An arginine, whose long side chain can both pack against a partner and offer it a charge, stands on a strand of this target, a BrnT family toxin from Pseudomonadota. The binder was a nanobody of 122 residues.

Target sequence: MKITFDPHKNARNRQKQGIDLAEIEAVFYDPYAITIEDLDHDEERFVTIGQDHLGRVVIVAYHYRGNHELRVISARTAQRHERQHDEQEAHHARTR

Starting nanobody: QVQLQESGGGSVQAGGSLKLSCAASGRTSSIFNMGWFRQAPGQDREFVATINKGGRTNYADSVKGRFTISRDNAKNTGYLQMNSLKPEDTAVYYCAALGRDYDSDPGLDLYWGQGTQVTVSS

The predicted pose of the binder on its target:
Amino acid sequence: MKITFDPHKNARNRQKQGIDLAEIEAVFYDPYAITIEDLDHDEERFVTIGQDHLGRVVIVAYHYRGNHELRVISARTAQRHERQHDEQEAHHARTR
Amino acid sequence: QVQLQESGGGSVQAGGSLKLSCAASGRTSSIFNMGWFRQAPGQDREFVATINKGGRTNYADSVKGRFTISRDNAKNTGYLQMNSLKPEDTAVYYCAALGRDYDSDPGLDLYWGQGTQVTVSS
Repeated sequence: MKITFDPHKNARNRQKQGIDLAEIEAVFYDPYAITIEDLDHDEERFVTIGQDHLGRVVIVAYHYRGNHELRVISARTAQRHERQHDEQEAHHARTR
Repeated sequence: QVQLQESGGGSVQAGGSLKLSCAASGRTSSIFNMGWFRQAPGQDREFVATINKGGRTNYADSVKGRFTISRDNAKNTGYLQMNSLKPEDTAVYYCAALGRDYDSDPGLDLYWGQGTQVTVSS
């Protein structure tokens, strides 16, 4: 799976959110990540919540391009109400 | 802020039915997607079903034909009708909702319920 993004959107994402879209790949390999389809767009979009390489819980919006490419649109840190359950699951993973 | 409250969980014999409800309260006018996820002990959380405000649905393959998601937009409530239940459907079921937040990027907020236990005995 190849992960791509628009460099201009990445520059804005870094400035607004403090997250570099080149550095959130770990979210897609987080075994406790949760993915929700966003059905409110013409193309199928997805939202994944998981931990990045820094241990931050992040929300990533993306879509697939064909069978082998994942195109990241934007990412931000999750707010408290968005991550209560994910933090509990992360604690369980640490204790296994 | 949006709060989600699940109800309708419980114990049932295999082949039985349950209907879960998810009542949303607070600033509910922005909710565009509602969904259900489940997690069995020792397993990853699993997608079950989603529905948008226009009624378009998606289901996990494991529940197609047995589960039906619906919503009542006037009551800000989502439902999961679970028929032909199997022991492998035993899990904590979580309601989730996506609301639009045009001031953020991505322009959304995600909300979770606290979960409701469903136990299916053989």

Every structure and binding outcome here was computed, and nothing was measured. Residues are numbered sequentially along each chain, not by an antibody scheme. Each round made swaps in the parent sequence, the best nanobody up to that point. The first parent had no reliable placement on the toxin.

## Round 1: Asp109

Tyrosine in place of Asp109, in CDR3, was predicted to weaken binding. An aromatic ring replaced a small acid, but neither version settled on the target, so no contact explained the difference.

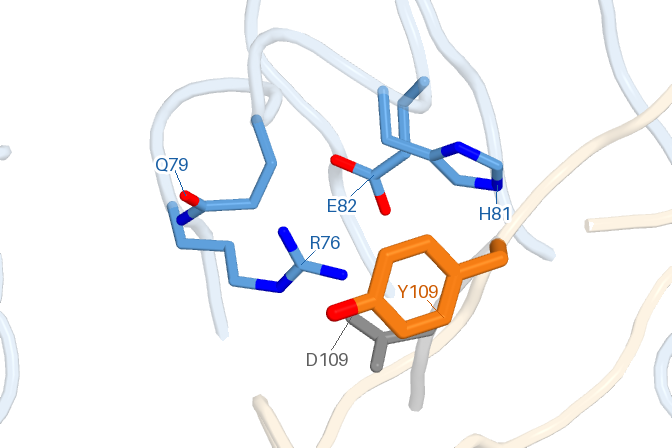
Tyrosine in place of Asp109 near target Arg76, Gln79, His81 and Glu82, with the old side chain gray, the new one orange and target residues blue. Only one of the repeated predictions is pictured each time, with dashes for its possible hydrogen bonds; the discussion ignores those that don't recur across predictions.

## Round 2: Leu108

Valine in place of Leu108, also in CDR3, came out ahead in the prediction and was carried forward. The nanobody now took up a defined position, with Val108 resting against target Val47 and hydrogen-bonding through the backbone to target Arg76. The shorter side chain may have let the loop approach the strands while keeping a nonpolar contact.

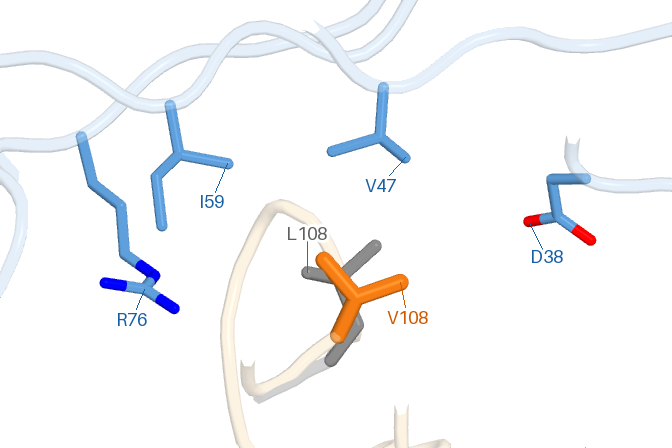
Valine in place of Leu108, with target Asp38, Val47, Ile59 and Arg76.

## Round 3: Arg56, Pro106 and Tyr111

Isoleucine in place of Arg56 (CDR2), valine in place of Pro106 and phenylalanine in place of Tyr111 (both CDR3) left predicted binding about level, and the parent stayed. Position 56 lost salt bridges to target Glu37 and Glu44 but still touched target Leu39. Val106 covered much the same surface as proline, around target Ser74 to Arg76, and Phe111 kept the contact with target His81. Binder Asp105 traded its hydrogen bond to target Ser74 for a salt bridge to target Lys16. Gains and losses may have cancelled.

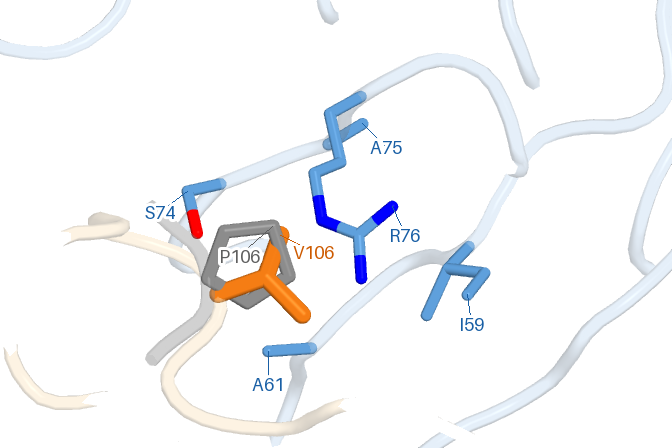
Valine in place of Pro106, with target Ile59, Ala61, Ser74, Ala75 and Arg76.

## Round 4: Asp105

With serine in place of Asp105 in CDR3, the nanobody was predicted to bind more weakly. Aspartate had made a hydrogen bond to target Ser74 and a backbone one to target Gln17, whereas the variant had no dependable position. Serine, shorter and uncharged, perhaps could not hold that part of the loop down.

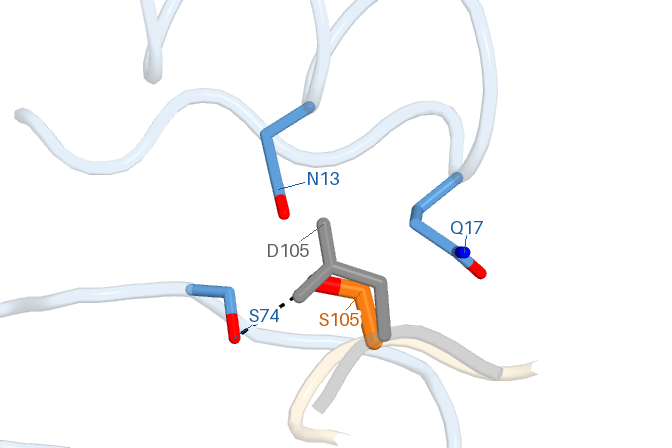
Serine in place of Asp105, with target Asn13, Gln17 and Ser74.

## Round 5: Leu98

Phenylalanine in place of Leu98, at the base of CDR3, was predicted to strengthen binding greatly, giving a new parent. Leucine had touched target Ile36, while the ring reached Ile34 as well. Binder Pro106 gained target Ile59 and Val60, binder Phe32 shifted from target Asp40 to Ile36, and binder Asn58 lost a hydrogen bond to target Glu37. A broad, flat side chain probably covered the isoleucines better and helped seat the loop.

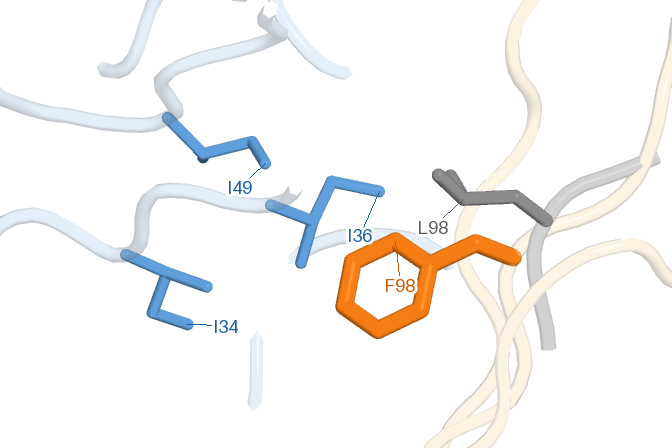
Phenylalanine in place of Leu98, with target Ile34, Ile36 and Ile49.

## Round 6: Phe32, Gly54 and Asp109

Isoleucine in place of Phe32 (CDR1), leucine in place of Gly54 (CDR2) and serine in place of Asp109 together came out ahead in the prediction, and all three were kept. Ile32 only grazed the target where phenylalanine had lain against Ile36 and Asp38, though binder Asn33 now met that isoleucine. Leu54 reached target Leu39, where glycine had made no lasting contact. Ser109 gave up a hydrogen bond to target His81 but removed a negative charge beside target Glu82. Added packing and reduced repulsion were both plausible causes, and no swap could be credited alone.

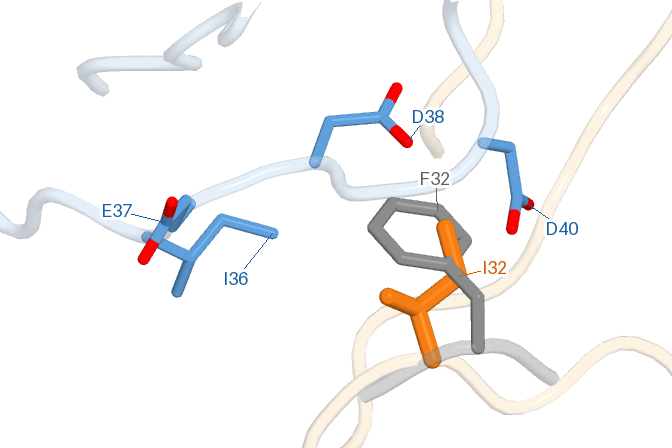
Isoleucine in place of Phe32, with target Ile36, Glu37, Asp38 and Asp40.

## Round 7: Phe98, Asp105 and Val108

A variant with tyrosine in place of Phe98, proline in place of Asp105 and isoleucine in place of Val108 was far inferior by the score. The parent's contacts with target Ile34, Ile36, Ser74 and Val47 gave way to an uncertain placement. A hydroxyl among nonpolar groups, a lost carboxylate or extra bulk could each have contributed.

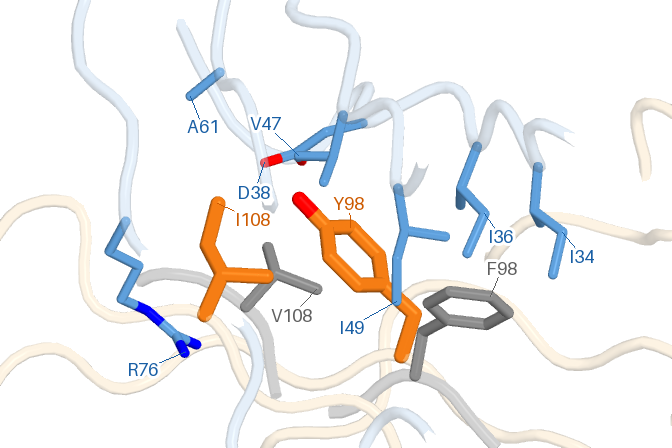
Isoleucine in place of Val108 and tyrosine in place of Phe98, with target Ile34, Ile36, Val47 and Arg76.

## Round 8: Phe98, Pro106 and Ser109

Leucine in place of both Phe98 and Pro106, with tyrosine in place of Ser109, fell far behind in the prediction. Proline had nestled against target Ile59 to Ala61 and Ser74 to Arg76, while serine had scarcely met the target. The variant found no convincing fit, and the loss could not be divided among the swaps.

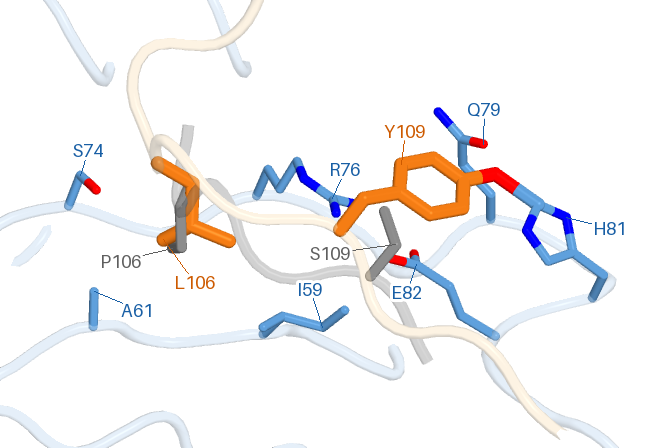
Leucine in place of Pro106 and tyrosine in place of Ser109, with target Ile59, Ala61, Arg76 and Glu82.

## Round 9: Leu110

Asparagine in place of Leu110, in CDR3, was predicted to weaken binding sharply. Leucine had leaned on target Ile49 and Glu82, with a backbone hydrogen bond to the latter, and without it the placement became unreliable. Asparagine is similar in size but polar, which suggested that this spot needed a greasy side chain.

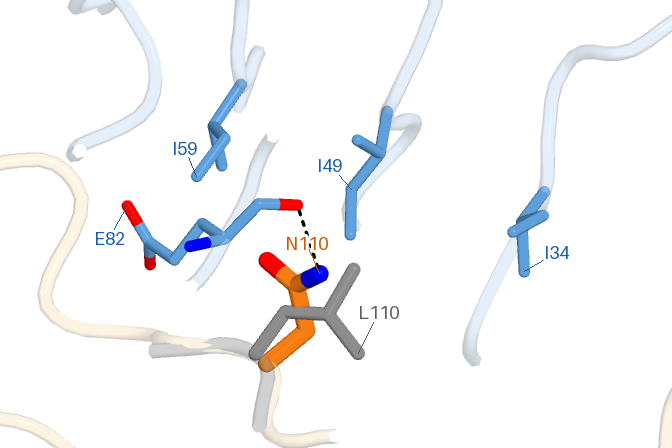
Asparagine in place of Leu110, with target Ile34, Ile49, Ile59 and Glu82.

## Round 10: Val108, Leu110 and Tyr111

Alanine in place of Val108, asparagine in place of Leu110 and histidine in place of Tyr111 came out far behind in the prediction. The original residues had touched target Val47, Ile49 and His81, respectively, but the variant did not settle. Since Asn110 alone had caused a large drop, little could be learned about the other two swaps.

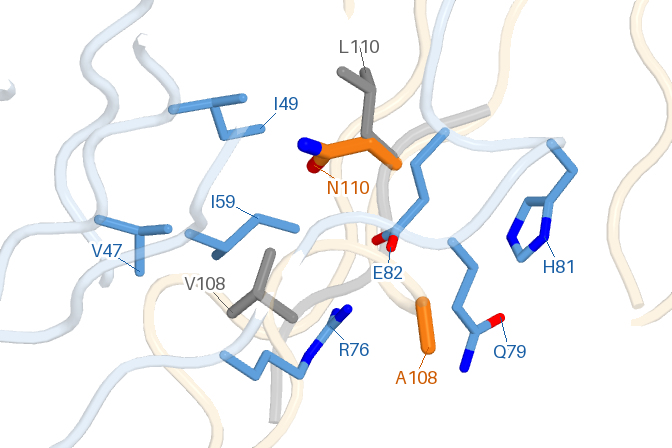
Asparagine in place of Leu110 and alanine in place of Val108, laid onto the parent's pose, with target Val47, Ile49, Arg76 and Glu82.

## Round 11: Arg56

Glycine in place of Arg56 made no real difference to predicted binding, and the parent was retained. The salt bridge to target Glu37 vanished with nothing to replace it. The pair probably contributed little, as is common when water competes for both charges.

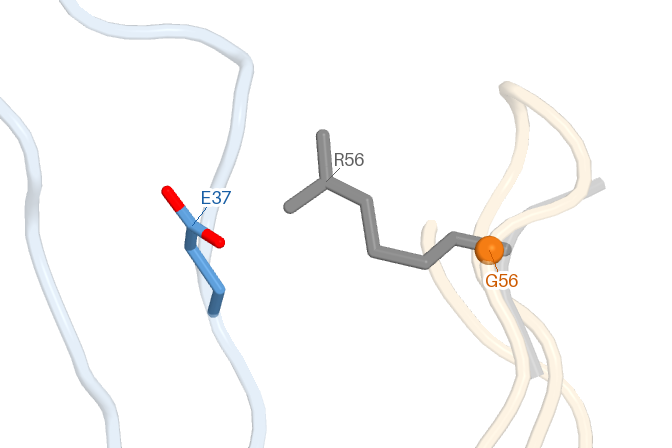
Glycine in place of Arg56, with target Glu37.

## Round 12: Phe98

With leucine in place of Phe98, the nanobody was predicted to bind much more weakly. Leucine touched target Ile36 and Asp38 but missed Ile34. Binder Asp105 gained a backbone hydrogen bond to target Arg76, while binder Leu54, Arg56 and Ser104 lost their contacts with target Leu39, Glu37 and Arg76. This reversal of round 5 suggested that the ring steadied the wider interface.

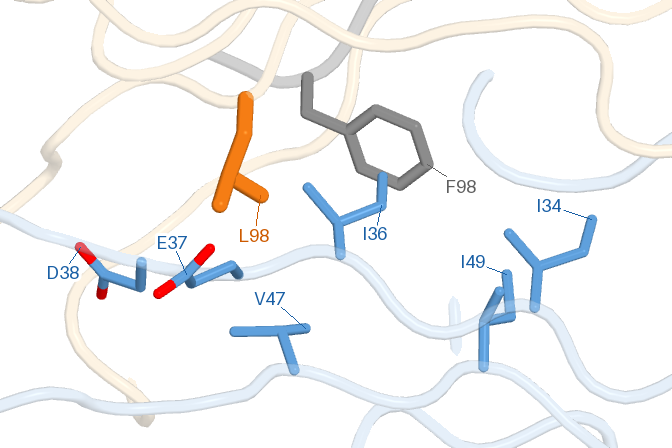
Leucine in place of Phe98, with target Ile34, Ile36, Asp38 and Val47.

## Round 13: Ile32, Arg56 and Phe98

Tryptophan in place of Ile32, leucine in place of Arg56 and asparagine in place of Phe98 proved far inferior by the score. No trustworthy placement remained. Ile32 had made only glancing contacts and Arg56 had seemed dispensable, so a polar amide facing target Ile34 and Ile36 was the likeliest cause, although tryptophan's bulk could not be excluded.

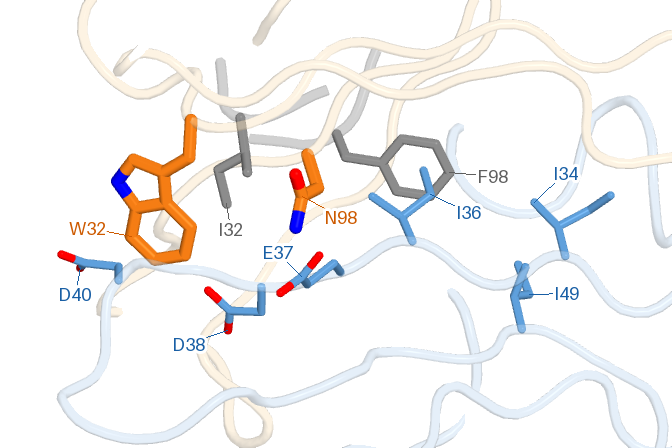
Tryptophan in place of Ile32 and asparagine in place of Phe98, with target Ile34, Ile36, Asp38 and Asp40.

## Round 14: Leu54, Phe98 and Leu110

Tyrosine in place of Leu54, methionine in place of Phe98 and tryptophan in place of Leu110 were together predicted to weaken binding greatly. Tyr54 still touched target Leu39. Met98 kept target Ile36 but exchanged Ile34 for Val47, and Trp110 added target Ile34 and Ile59 to leucine's contacts. Touching more residues was not enough, perhaps because the ring at 98 was gone or tryptophan fitted awkwardly.

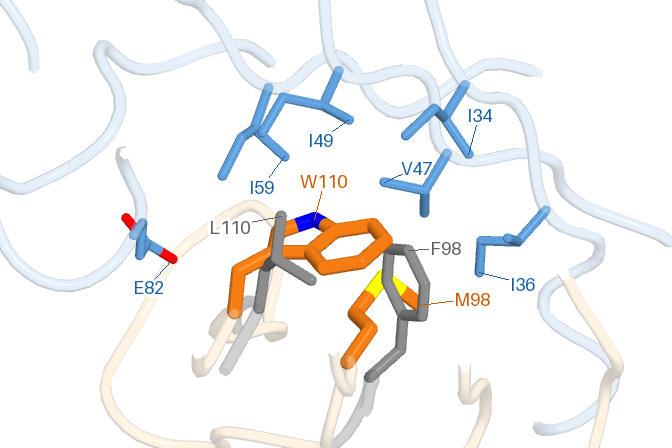
Tryptophan in place of Leu110 and methionine in place of Phe98, with target Ile34, Ile36, Val47, Ile49 and Ile59.

## Round 15: Ser104

Asparagine in place of Ser104, in CDR3, came out about even in the prediction and was not adopted. Both residues lay against target Arg76, and the amide added no new contact.

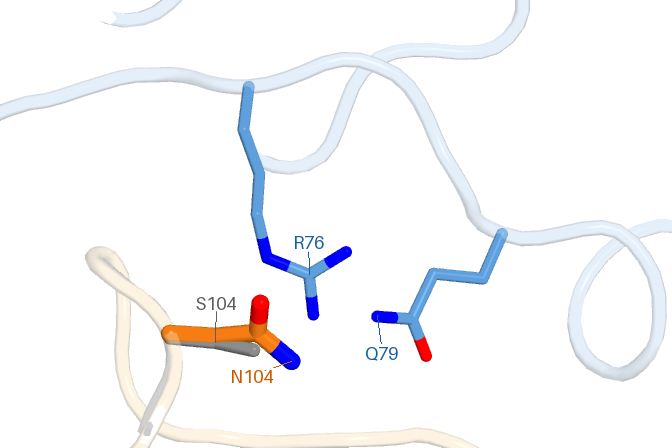
Asparagine in place of Ser104, with target Arg76 and Gln79.

## Round 16: Leu110

Aspartate in place of Leu110 was far inferior by the score. Packing against target Ile49 and Glu82 gave way to an unsettled complex. As with asparagine, the lost nonpolar surface was the probable cause, and here the acid may also have repelled that glutamate.

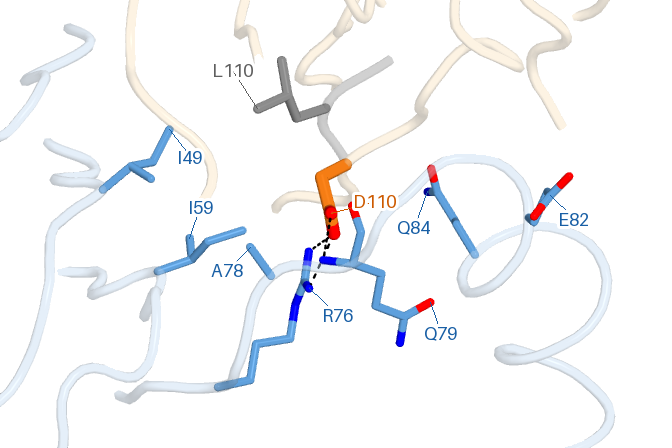
Aspartate in place of Leu110, with target Ile49, Ile59, Arg76 and Glu82.

## Round 17: Ser104

Alanine in place of Ser104 left predicted binding essentially unchanged, so the parent stood. Alanine met target Arg76 just as serine had, suggesting that the contact did not depend on the hydroxyl.

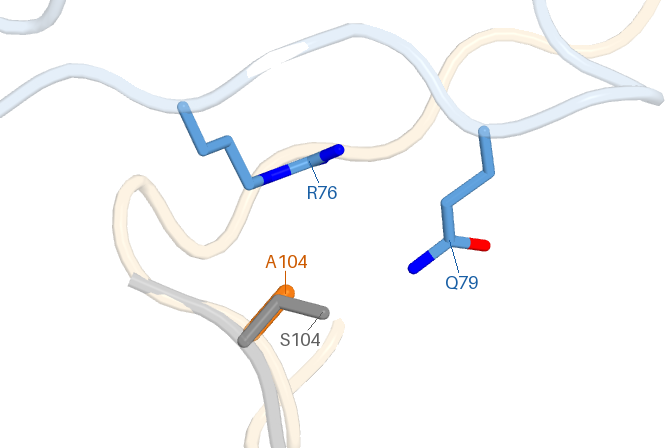
Alanine in place of Ser104, with target Arg76 and Gln79.

## The resulting nanobody

The best design overall came from round 6 and carried Ile32, Leu54, Phe98, Val108 and Ser109. It was predicted to bind far more tightly than the start, although its modelled interface was only moderately certain.

Final nanobody: QVQLQESGGGSVQAGGSLKLSCAASGRTSSIINMGWFRQAPGQDREFVATINKLGRTNYADSVKGRFTISRDNAKNTGYLQMNSLKPEDTAVYYCAAFGRDYDSDPGVSLYWGQGTQVTVSS

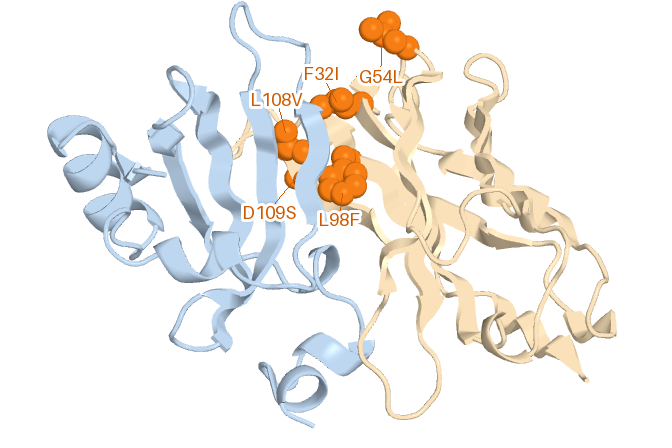
The whole final complex, with the target pale blue, the binder pale orange and side chains that differ from the start as orange spheres.

## What the target wants

The predictions favored a CDR3 that covered the target's nonpolar strands. That meant phenylalanine at binder position 98 across target Ile34 and Ile36, valine at 108 against target Val47, and leucine at 110 against target Ile49. Aspartate at 105 was preferred to serine beside target Ser74. Binder Pro106 and Val108 made backbone hydrogen bonds to target Arg76, though valine at 106 was tolerated in one combination.

Leucine at 54 and serine at 109 were supported only as part of a group with isoleucine at 32, while positions 56 and 104 looked forgiving. Binder Lys53 and Arg100 paired with the target's acidic Asp38 and Asp40 region, and framework Trp112 lay against target Ile34 and Glu82, but these were never varied.

The predictions argued against giving up phenylalanine at 98, returning to leucine at 108, or putting a polar or acidic side chain at 110.